Biochemist: The target is the ubiquitin-like domain-containing protein from Perkinsus olseni.

Target sequence: MSRISLRNVPALGNGTIKVTIRSESAFDIEATWIPSTGKKGSGSETDVPYKYDASSGDVTVIDTHKLKDLIKQIGAPIGADKLALLKYDGKTLHAVDLFNYPLTAC

Starting minibinder: QPPLGPGESFEMSFTYDDEGASPEQEKILRRLEELVREAEKGDKSYRKDVAEVIFLVAIALAPGNPEAALALIDAALERN

Predicted complex (target, then binder):
């Protein structure tokens, strides 16, 4: 039986992402990433522009420059494209490109 | 779908957990260690790609999607 632990793999860590709807076309976002080794980071951006398609539930960020800035602030090893498509089902927002990870209402 | 209401907030959090790995998780961990070893031999671009893969694997494992995690690791090993 292997005794290998995820804590022995560099760049694993803990994270949070919070999205707050401001209007029909803008949201605020804040995030943290605390890698198992290295510096923790936190960041936020206001008035991230989005488009909402009520028929599909798609929440799309076309102009991703604030998401790129957010990723840089938290130091996460992903592209902003991983946050640019969310899907709303009437209750929960899902990060589509993060394996439909649920963002639950808070 | 209903409209998104102003003032509504939505949050995710993910925490990797190394308590008692299942047999499926042990397979994934062994492949991930292999990927890390290959990344140490690679150039800066490959090491950056592997860091992204490790991040995505942690997220994939949180909702219990080991197939997605293994697919990411295997694809990264093939690119080396």
């Amino acid at each position: 039986m292997s005794r290998i632990s995820l804590r022995n793999v560099p760049a694993l860590g803990n994270g949070t992402i919070k999205v707050t709807i401001r209007s029909e076309s803008a949201f605020d976002i804040e995030a943290t990433w605390i890698p198992s080794t290295g510096k923790k980071g936190s960041g936020s951006e206001t008035d991230v522009p989005y488009k909402y398609d009520a028929s599909s539930g798609d929440v799309t960020v076309i102009d991703t420059h604030k998401l790129k800035d957010l990723i840089k602030q938290i130091g996460a090893p992903i592209g902003a494209d991983k946050l640019a498509l969310l899907k709303y089902d009437g209750k929960t927002l899902h990060a589509v490109d993060l394996f439909n990870y649920p963002l639950t209402a808070c | 779908q209903p409209p998104l209401g102003p003032g509504e907030s939505f949050e995710m959090s993910f925490t990797y957990d190394d308590e008692g790995a299942s047999p499926e998780q042990e397979k994934i961990l062994r492949r991930l260690e292999e990927l890390v070893r290959e990344a140490e031999k690679g150039d800066k671009s490959y090491r950056k790609d592997v860091a992204e893969v490790i991040f995505l694997v942690a997220i994939a494992l949180a909702p219990g999607n080991p197939e997605a995690a293994l697919a990411l690791i295997d694809a990264a090993l093939e690119r080396n």

Structural biologist: Every structure and binding outcome here is computed rather than measured.

Biochemist: The first step swaps the binder's alanine 51 to leucine. Is that predicted to bind worse than the starting design?

Structural biologist: No, they're comparable. From the binder's second helix, either side chain rests against the target's Pro77, so the extra bulk finds no new partner. The starting design remains the incumbent.

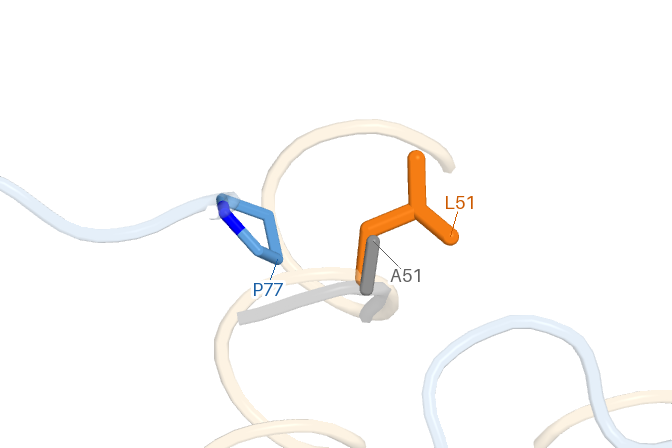
Alanine 51 to leucine beside Pro77, with the old side chain gray, the new one orange and target residues blue. Each close-up shows one of several predicted models, with close polar atoms joined by dashes; the text counts only contacts that most of the models share.

Biochemist: Is serine 13 to arginine a predicted gain or loss?

Structural biologist: Seemingly neither. This position in the binder's strand hydrogen-bonds to the target's Tyr101 through its backbone, which arginine does too. Arginine also reaches the target's Thr16, to no apparent benefit, so serine stays.

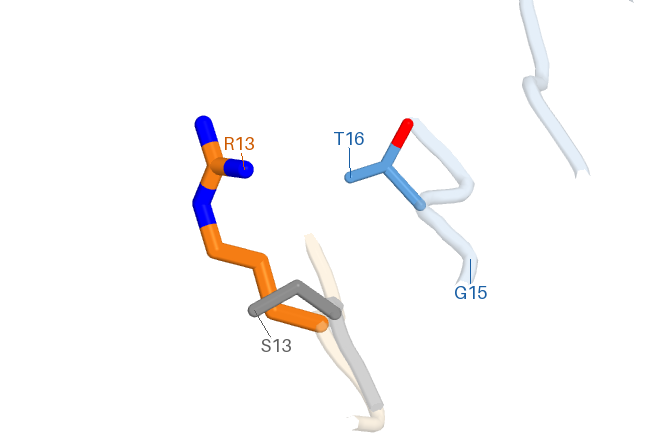
Serine 13 to arginine, with the target's Gly15 and Thr16.

Biochemist: Does computed binding rise after proline 6 to glutamate, alanine 51 to serine and glutamate 52 to phenylalanine?

Structural biologist: No, it falls. Phe52 keeps contact with the target's Ile78 and adds Pro77, but gives up the glutamate's salt bridge to Lys82. Ser51 only grazes the target's Pro77, while the binder's new Glu6 leans on target Arg22. The lost charge pair may matter, but the swaps can't be judged separately, and all are dropped.

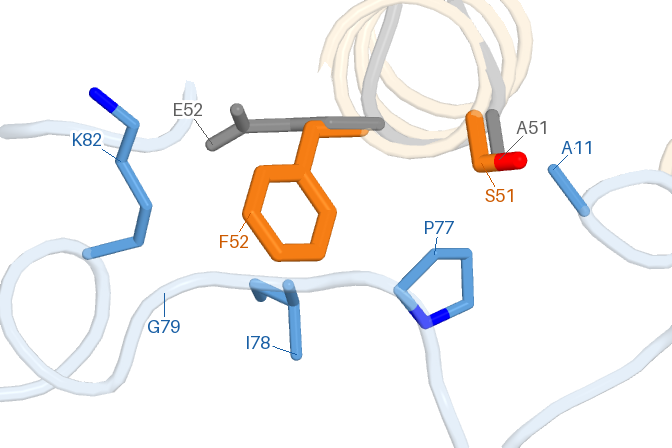
Glutamate 52 to phenylalanine and alanine 51 to serine, near the target's Pro77, Ile78 and Lys82.

Biochemist: After alanine 58 to serine, how well is the binder expected to bind?

Structural biologist: Probably better than before. The alanine, in the second helix, merely brushes the target's Leu12. Serine sits against the target's Gly13 and hydrogen-bonds to its backbone. A small hydroxyl plausibly helps secure that stretch of target, though neighbouring contacts shift too. This design becomes the incumbent.

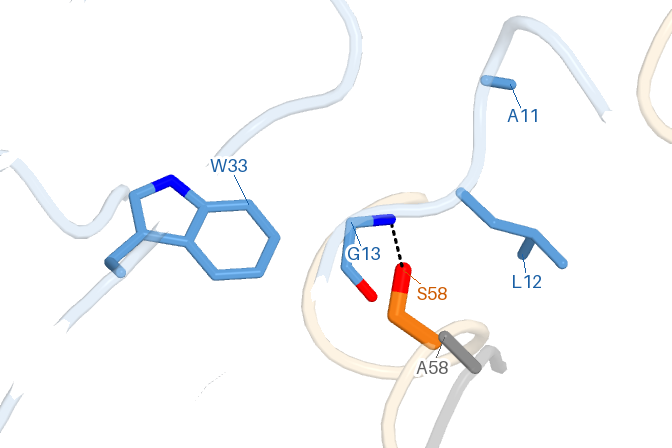
Alanine 58 to serine, with the target's Leu12, Gly13 and Trp33.

Biochemist: Is isoleucine 59 to leucine favourable or unfavourable in the model?

Structural biologist: Strongly unfavourable. Both side chains meet the target's Leu98, Phe99 and Tyr101, so those contacts don't explain the size of the drop. Nearby, the binder's Ser58 and Leu61 lose their packing against target Gly13 and Leu12. My inference is that this hydrophobic patch is sensitive to exact shape, and moving a branch disturbs how the helix sits. Isoleucine stays.

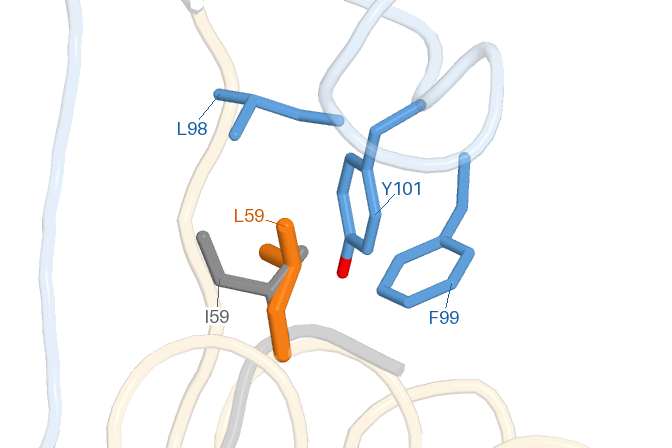
Isoleucine 59 to leucine, among the target's Leu98, Phe99 and Tyr101.

Biochemist: Do phenylalanine 10 to aspartate, glutamate 52 to tyrosine and isoleucine 59 to valine make a weaker predicted binder?

Structural biologist: Yes, far weaker, and the complex can no longer be placed reliably. In the incumbent, the binder's Phe10 nestles among the target's Tyr88, Leu93, Leu103, Thr104 and Ala105, where burying a charge should be costly. Valine also shortens the side chain at 59, while Glu52 is only in marginal contact in this incumbent. I suspect the aspartate most, but can't isolate it. Nothing is kept.

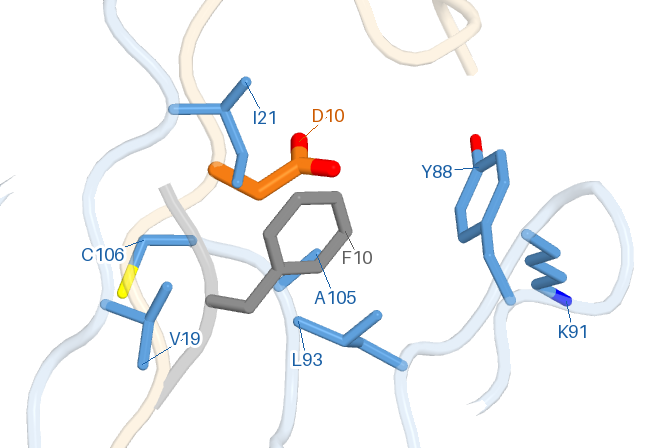
Phenylalanine 10 to aspartate, with the target's Val19, Ile21, Tyr88 and Leu93.

Biochemist: Take proline 2 to tyrosine, serine 9 to tryptophan and threonine 15 to glycine. Is the prediction worse than the incumbent's?

Structural biologist: Yes, worse. Tyr2 extends proline's contact with the target's Gly90 to Tyr88 and Asp89. Trp9 spreads over the target's Lys18, Thr20 and Cys106, but loses serine's hydrogen bond to Thr20. Gly15 largely lets go of the target's Asn14. Removing proline and adding glycine might loosen the binder's loops; whatever the cause, the added contacts don't compensate, and the set is discarded.

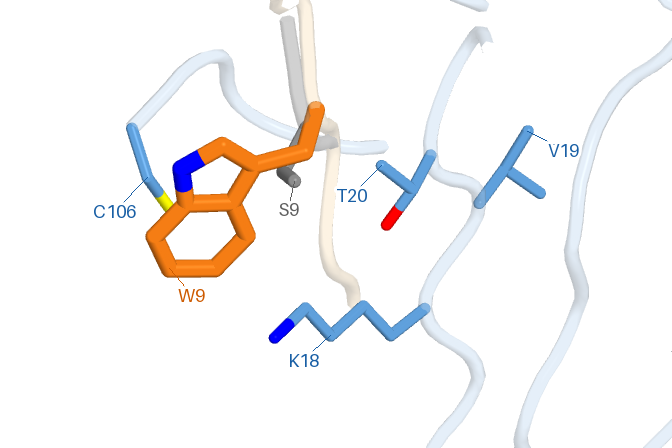
Serine 9 to tryptophan, beside the target's Lys18, Thr20 and Cys106.

Biochemist: Gain or loss for leucine 4 to lysine, glycine 7 to leucine and phenylalanine 14 to tyrosine?

Structural biologist: A large predicted loss. The binder's Leu4 lies among the target's Ile21, Tyr50, Tyr52 and Tyr88, whereas lysine finds no stable partner. Leu7 touches the target's Arg22 but lacks glycine's backbone bond to Ile21. Tyr14 keeps most of phenylalanine's contacts but loses the target's Trp33. Any of these could contribute, and the incumbent stands.

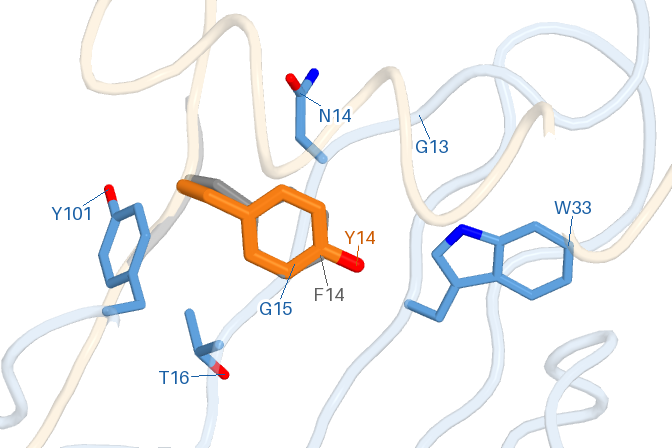
Phenylalanine 14 to tyrosine, with the target's Gly15, Trp33 and Tyr101.

Biochemist: Does computed binding rise after glutamine 1 to proline, phenylalanine 14 to tryptophan and proline 63 to lysine?

Structural biologist: Yes, it rises. Trp14, at the end of the binder's strand, retains the target's Asn14, Gly15, Trp33 and Tyr101 and adds Thr16 and Ile17, suggesting that the larger ring fills spare room. Pro63 touches only the target's Tyr101; lysine also lies along Phe99 and Pro102 and hydrogen-bonds to the Phe99 backbone. Pro1 trades glutamine's backbone bond with target Ala54 for one with Tyr52. The credit belongs to the set, which carries forward as the incumbent.

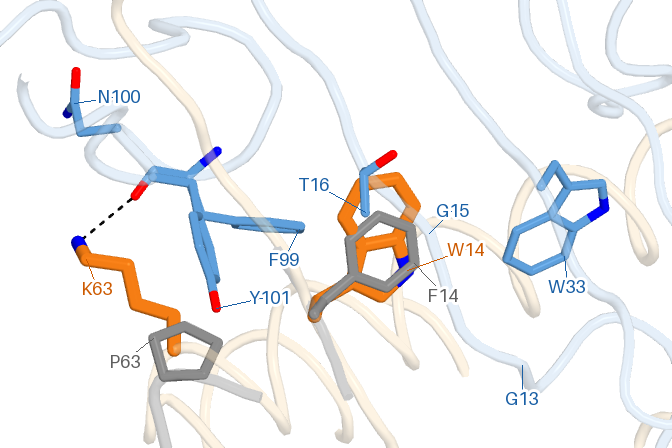
Phenylalanine 14 to tryptophan and proline 63 to lysine, with the target's Thr16, Trp33, Phe99 and Tyr101.

Biochemist: After proline 3 to phenylalanine, phenylalanine 10 to alanine and tryptophan 14 to phenylalanine, how well should it bind?

Structural biologist: Probably less well than before. Ala10 preserves the backbone bond to the target's Val19, but of the pocket residues it reaches only Leu103. Phe14 gives up the target's Thr16 and Ile17. Phe3 makes far more contact than proline, including target Ile21, Tyr88 and Leu93, yet that apparently can't offset smaller side chains on the strand. None is adopted.

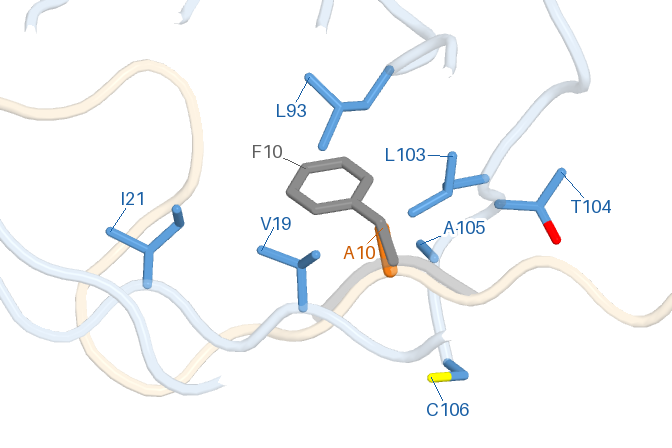
Phenylalanine 10 to alanine, with the target's Val19, Leu93 and Leu103.

Biochemist: On the present incumbent, is serine 13 to arginine favourable or unfavourable?

Structural biologist: Neither; the prediction looks neutral. Again the backbone bond to the target's Tyr101 persists and arginine adds Thr16. In both backgrounds the side chain seems to matter little, and serine remains.

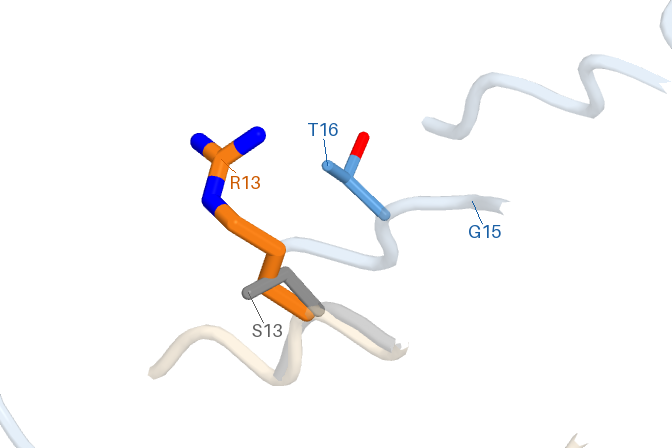
Serine 13 to arginine, near the target's Gly15 and Thr16.

Biochemist: Does alanine 60 to leucine weaken predicted binding?

Structural biologist: No, it's equivalent. Leucine touches the target's Phe99 as alanine does, but the binder's Lys63, Ala68 and Leu72 stop packing against it. The larger side chain seems just to take its neighbours' place, so alanine is retained.

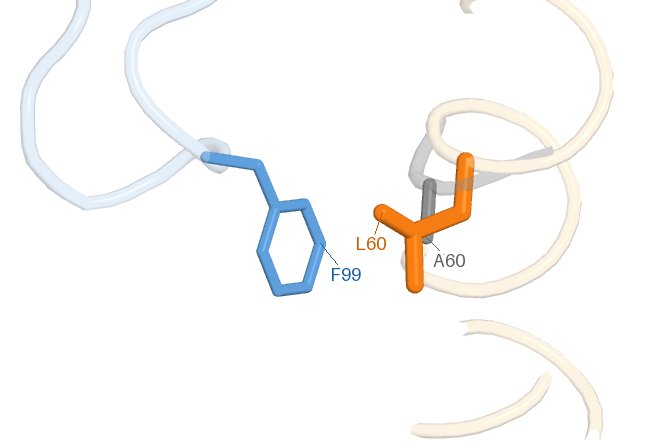
Alanine 60 to leucine, against the target's Phe99.

Biochemist: Is valine 36 to leucine expected to be worse than the incumbent?

Structural biologist: No, they're comparable. Either hydrophobic residue in the binder's first helix covers the target's Pro10. Contacts elsewhere come and go with no net effect, and valine stays.

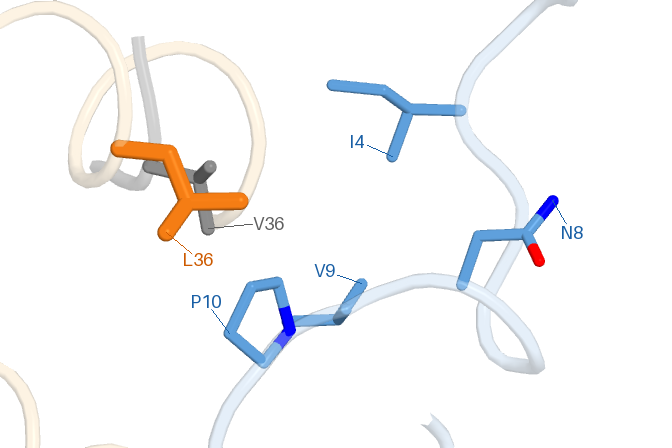
Valine 36 to leucine, with the target's Val9 and Pro10.

Biochemist: Are glycine 5 to arginine, lysine 27 to arginine and valine 50 to alanine a gain or a loss?

Structural biologist: A wash, by prediction. Loop position 5 only skims the target's Ile21 either way, and helix positions 27 and 50 have no consistent target contact before or after. That probably explains the indifference. The incumbent is unchanged.

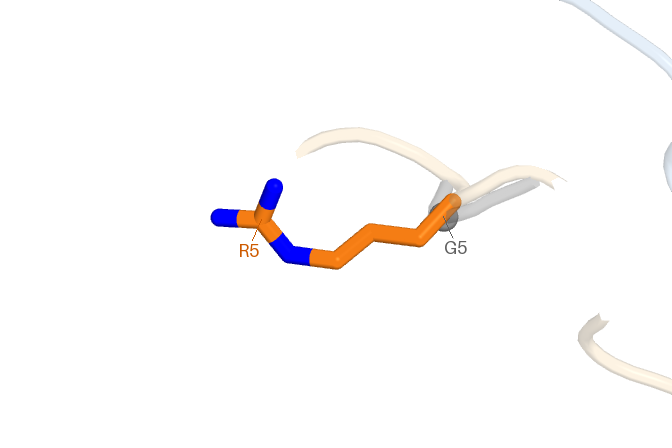
Glycine 5 to arginine, with no target residue near enough to draw.

Biochemist: Does modelled binding rise after glutamate 8 to serine?

Structural biologist: No, it stays flat. This strand position pairs with the target's Ile21 backbone to backbone, which serine manages equally well. The charge appears dispensable, but the swap isn't taken up.

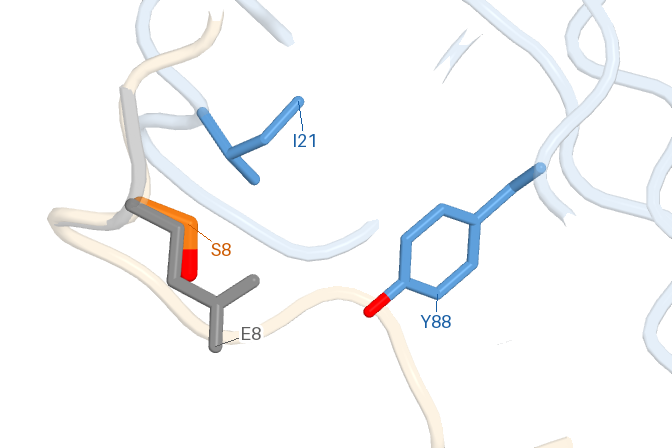
Glutamate 8 to serine, with the target's Ile21 and Tyr88.

Biochemist: How well is it expected to bind after serine 9 to alanine?

Structural biologist: Probably about as well as before. The hydrogen bond to the target's Thr20 becomes simple packing, and the backbone bond to Cys106 survives. So the hydroxyl seems optional, and its loss alone is unlikely to explain the drop in the step with Trp9. Serine stays.

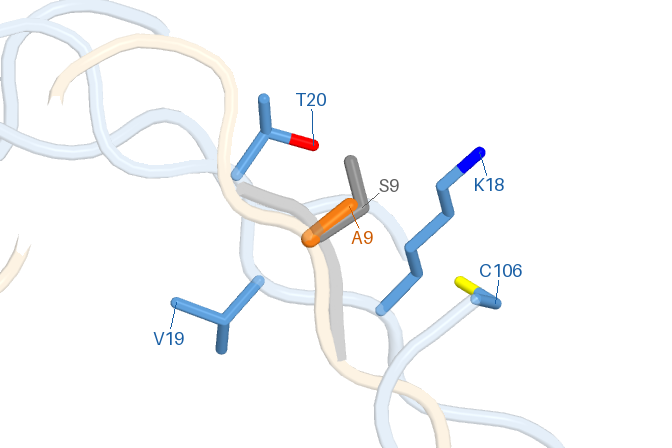
Serine 9 to alanine, beside the target's Thr20 and Cys106.

Biochemist: Is threonine 15 to serine favourable or unfavourable?

Structural biologist: Neither; it is computed as neutral. Just past the binder's strand, serine maintains the contact with the target's Asn14 that glycine mostly loses. The methyl group seems to add little, and the incumbent keeps threonine.

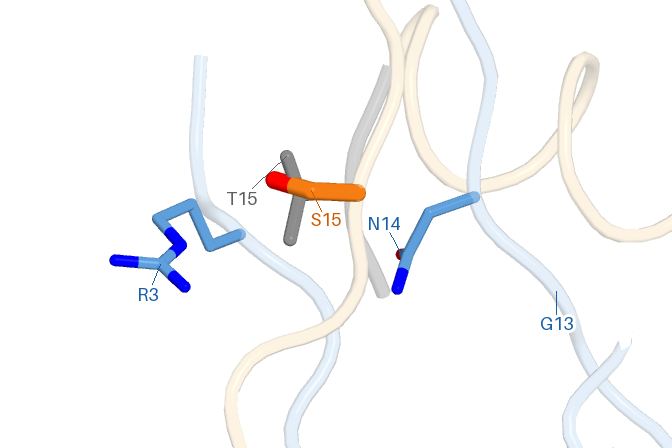
Threonine 15 to serine, with the target's Gly13 and Asn14.

Biochemist: Do proline 1 to leucine, glutamate 8 to isoleucine and leucine 32 to glutamine make a weaker predicted binder?

Structural biologist: Not weaker, just equivalent. Leu1 leaves the target's Tyr52, Gly57, Tyr88 and Asp89 for a backbone bond and packing with Ala54. Ile8 still pairs with the target's Ile21. Gln32, in the first helix, exchanges target Val9 and Leu12 for Leu6. These sites look adaptable, though opposing effects could cancel. The incumbent holds.

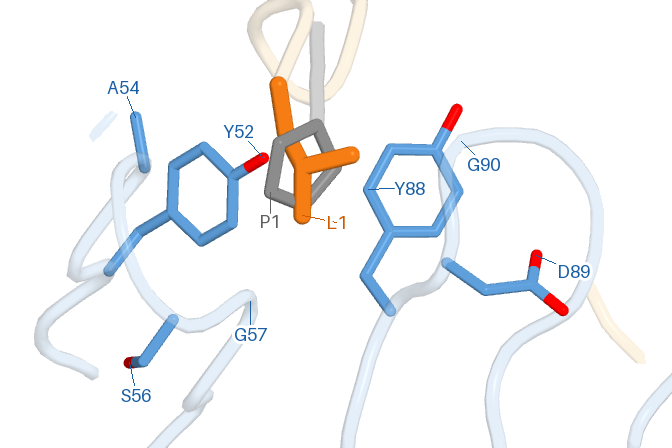
Proline 1 to leucine, with the target's Tyr52, Ala54, Tyr88 and Asp89.

Biochemist: Which design is best overall?

Structural biologist: The one carrying alanine 58 to serine, glutamine 1 to proline, phenylalanine 14 to tryptophan and proline 63 to lysine. It is predicted to bind far better than the start, with a confidently modelled interface.

Final sequence: PPPLGPGESFEMSWTYDDEGASPEQEKILRRLEELVREAEKGDKSYRKDVAEVIFLVSIALAKGNPEAALALIDAALERN

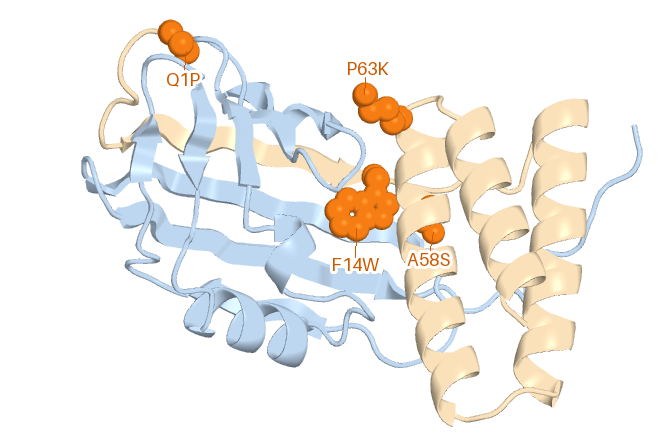
The whole final complex, with the target pale blue, the binder pale orange and side chains that differ from the start as orange spheres.

Biochemist: What does this target want from a binder?

Structural biologist: The predictions favor a binder strand, positions 7 to 14, that pairs its backbone along the target's Gly15 to Ile21 and with Thor104 and Cys106. Large hydrophobic side chains appear to anchor it: Phe10 by the target's Tyr88, Leu93 and Leu103, Met12 by Ile17 and Tyr101, and Trp14 by Trp33 and Tyr101. Just before the strand, the binder's Leu4 occupies the target's tyrosine-rich patch.

In the second helix, they favor isoleucine at 59 against the target's Leu98, Phe99 and Tyr101, with the binder's Phe55 and Leu56 adding hydrophobic contact and its Glu52 paired with target Lys82. Serine is preferred to alanine at 58, although its bond to the target's Gly13 isn't evident in the final model. Lysine at 63 can reach the target's backbone, but its benefit, like that of Trp14 and Pro1, is seen only in combination.

The clearest thing to avoid is leucine at 59. Combined swaps also argue against charges at 4 or 10 and against shrinking 10. Positions 8 and 13 bond through the backbone and tolerate quite different side chains, while extra bulk at 36, 51 or 60 brings no predicted gain.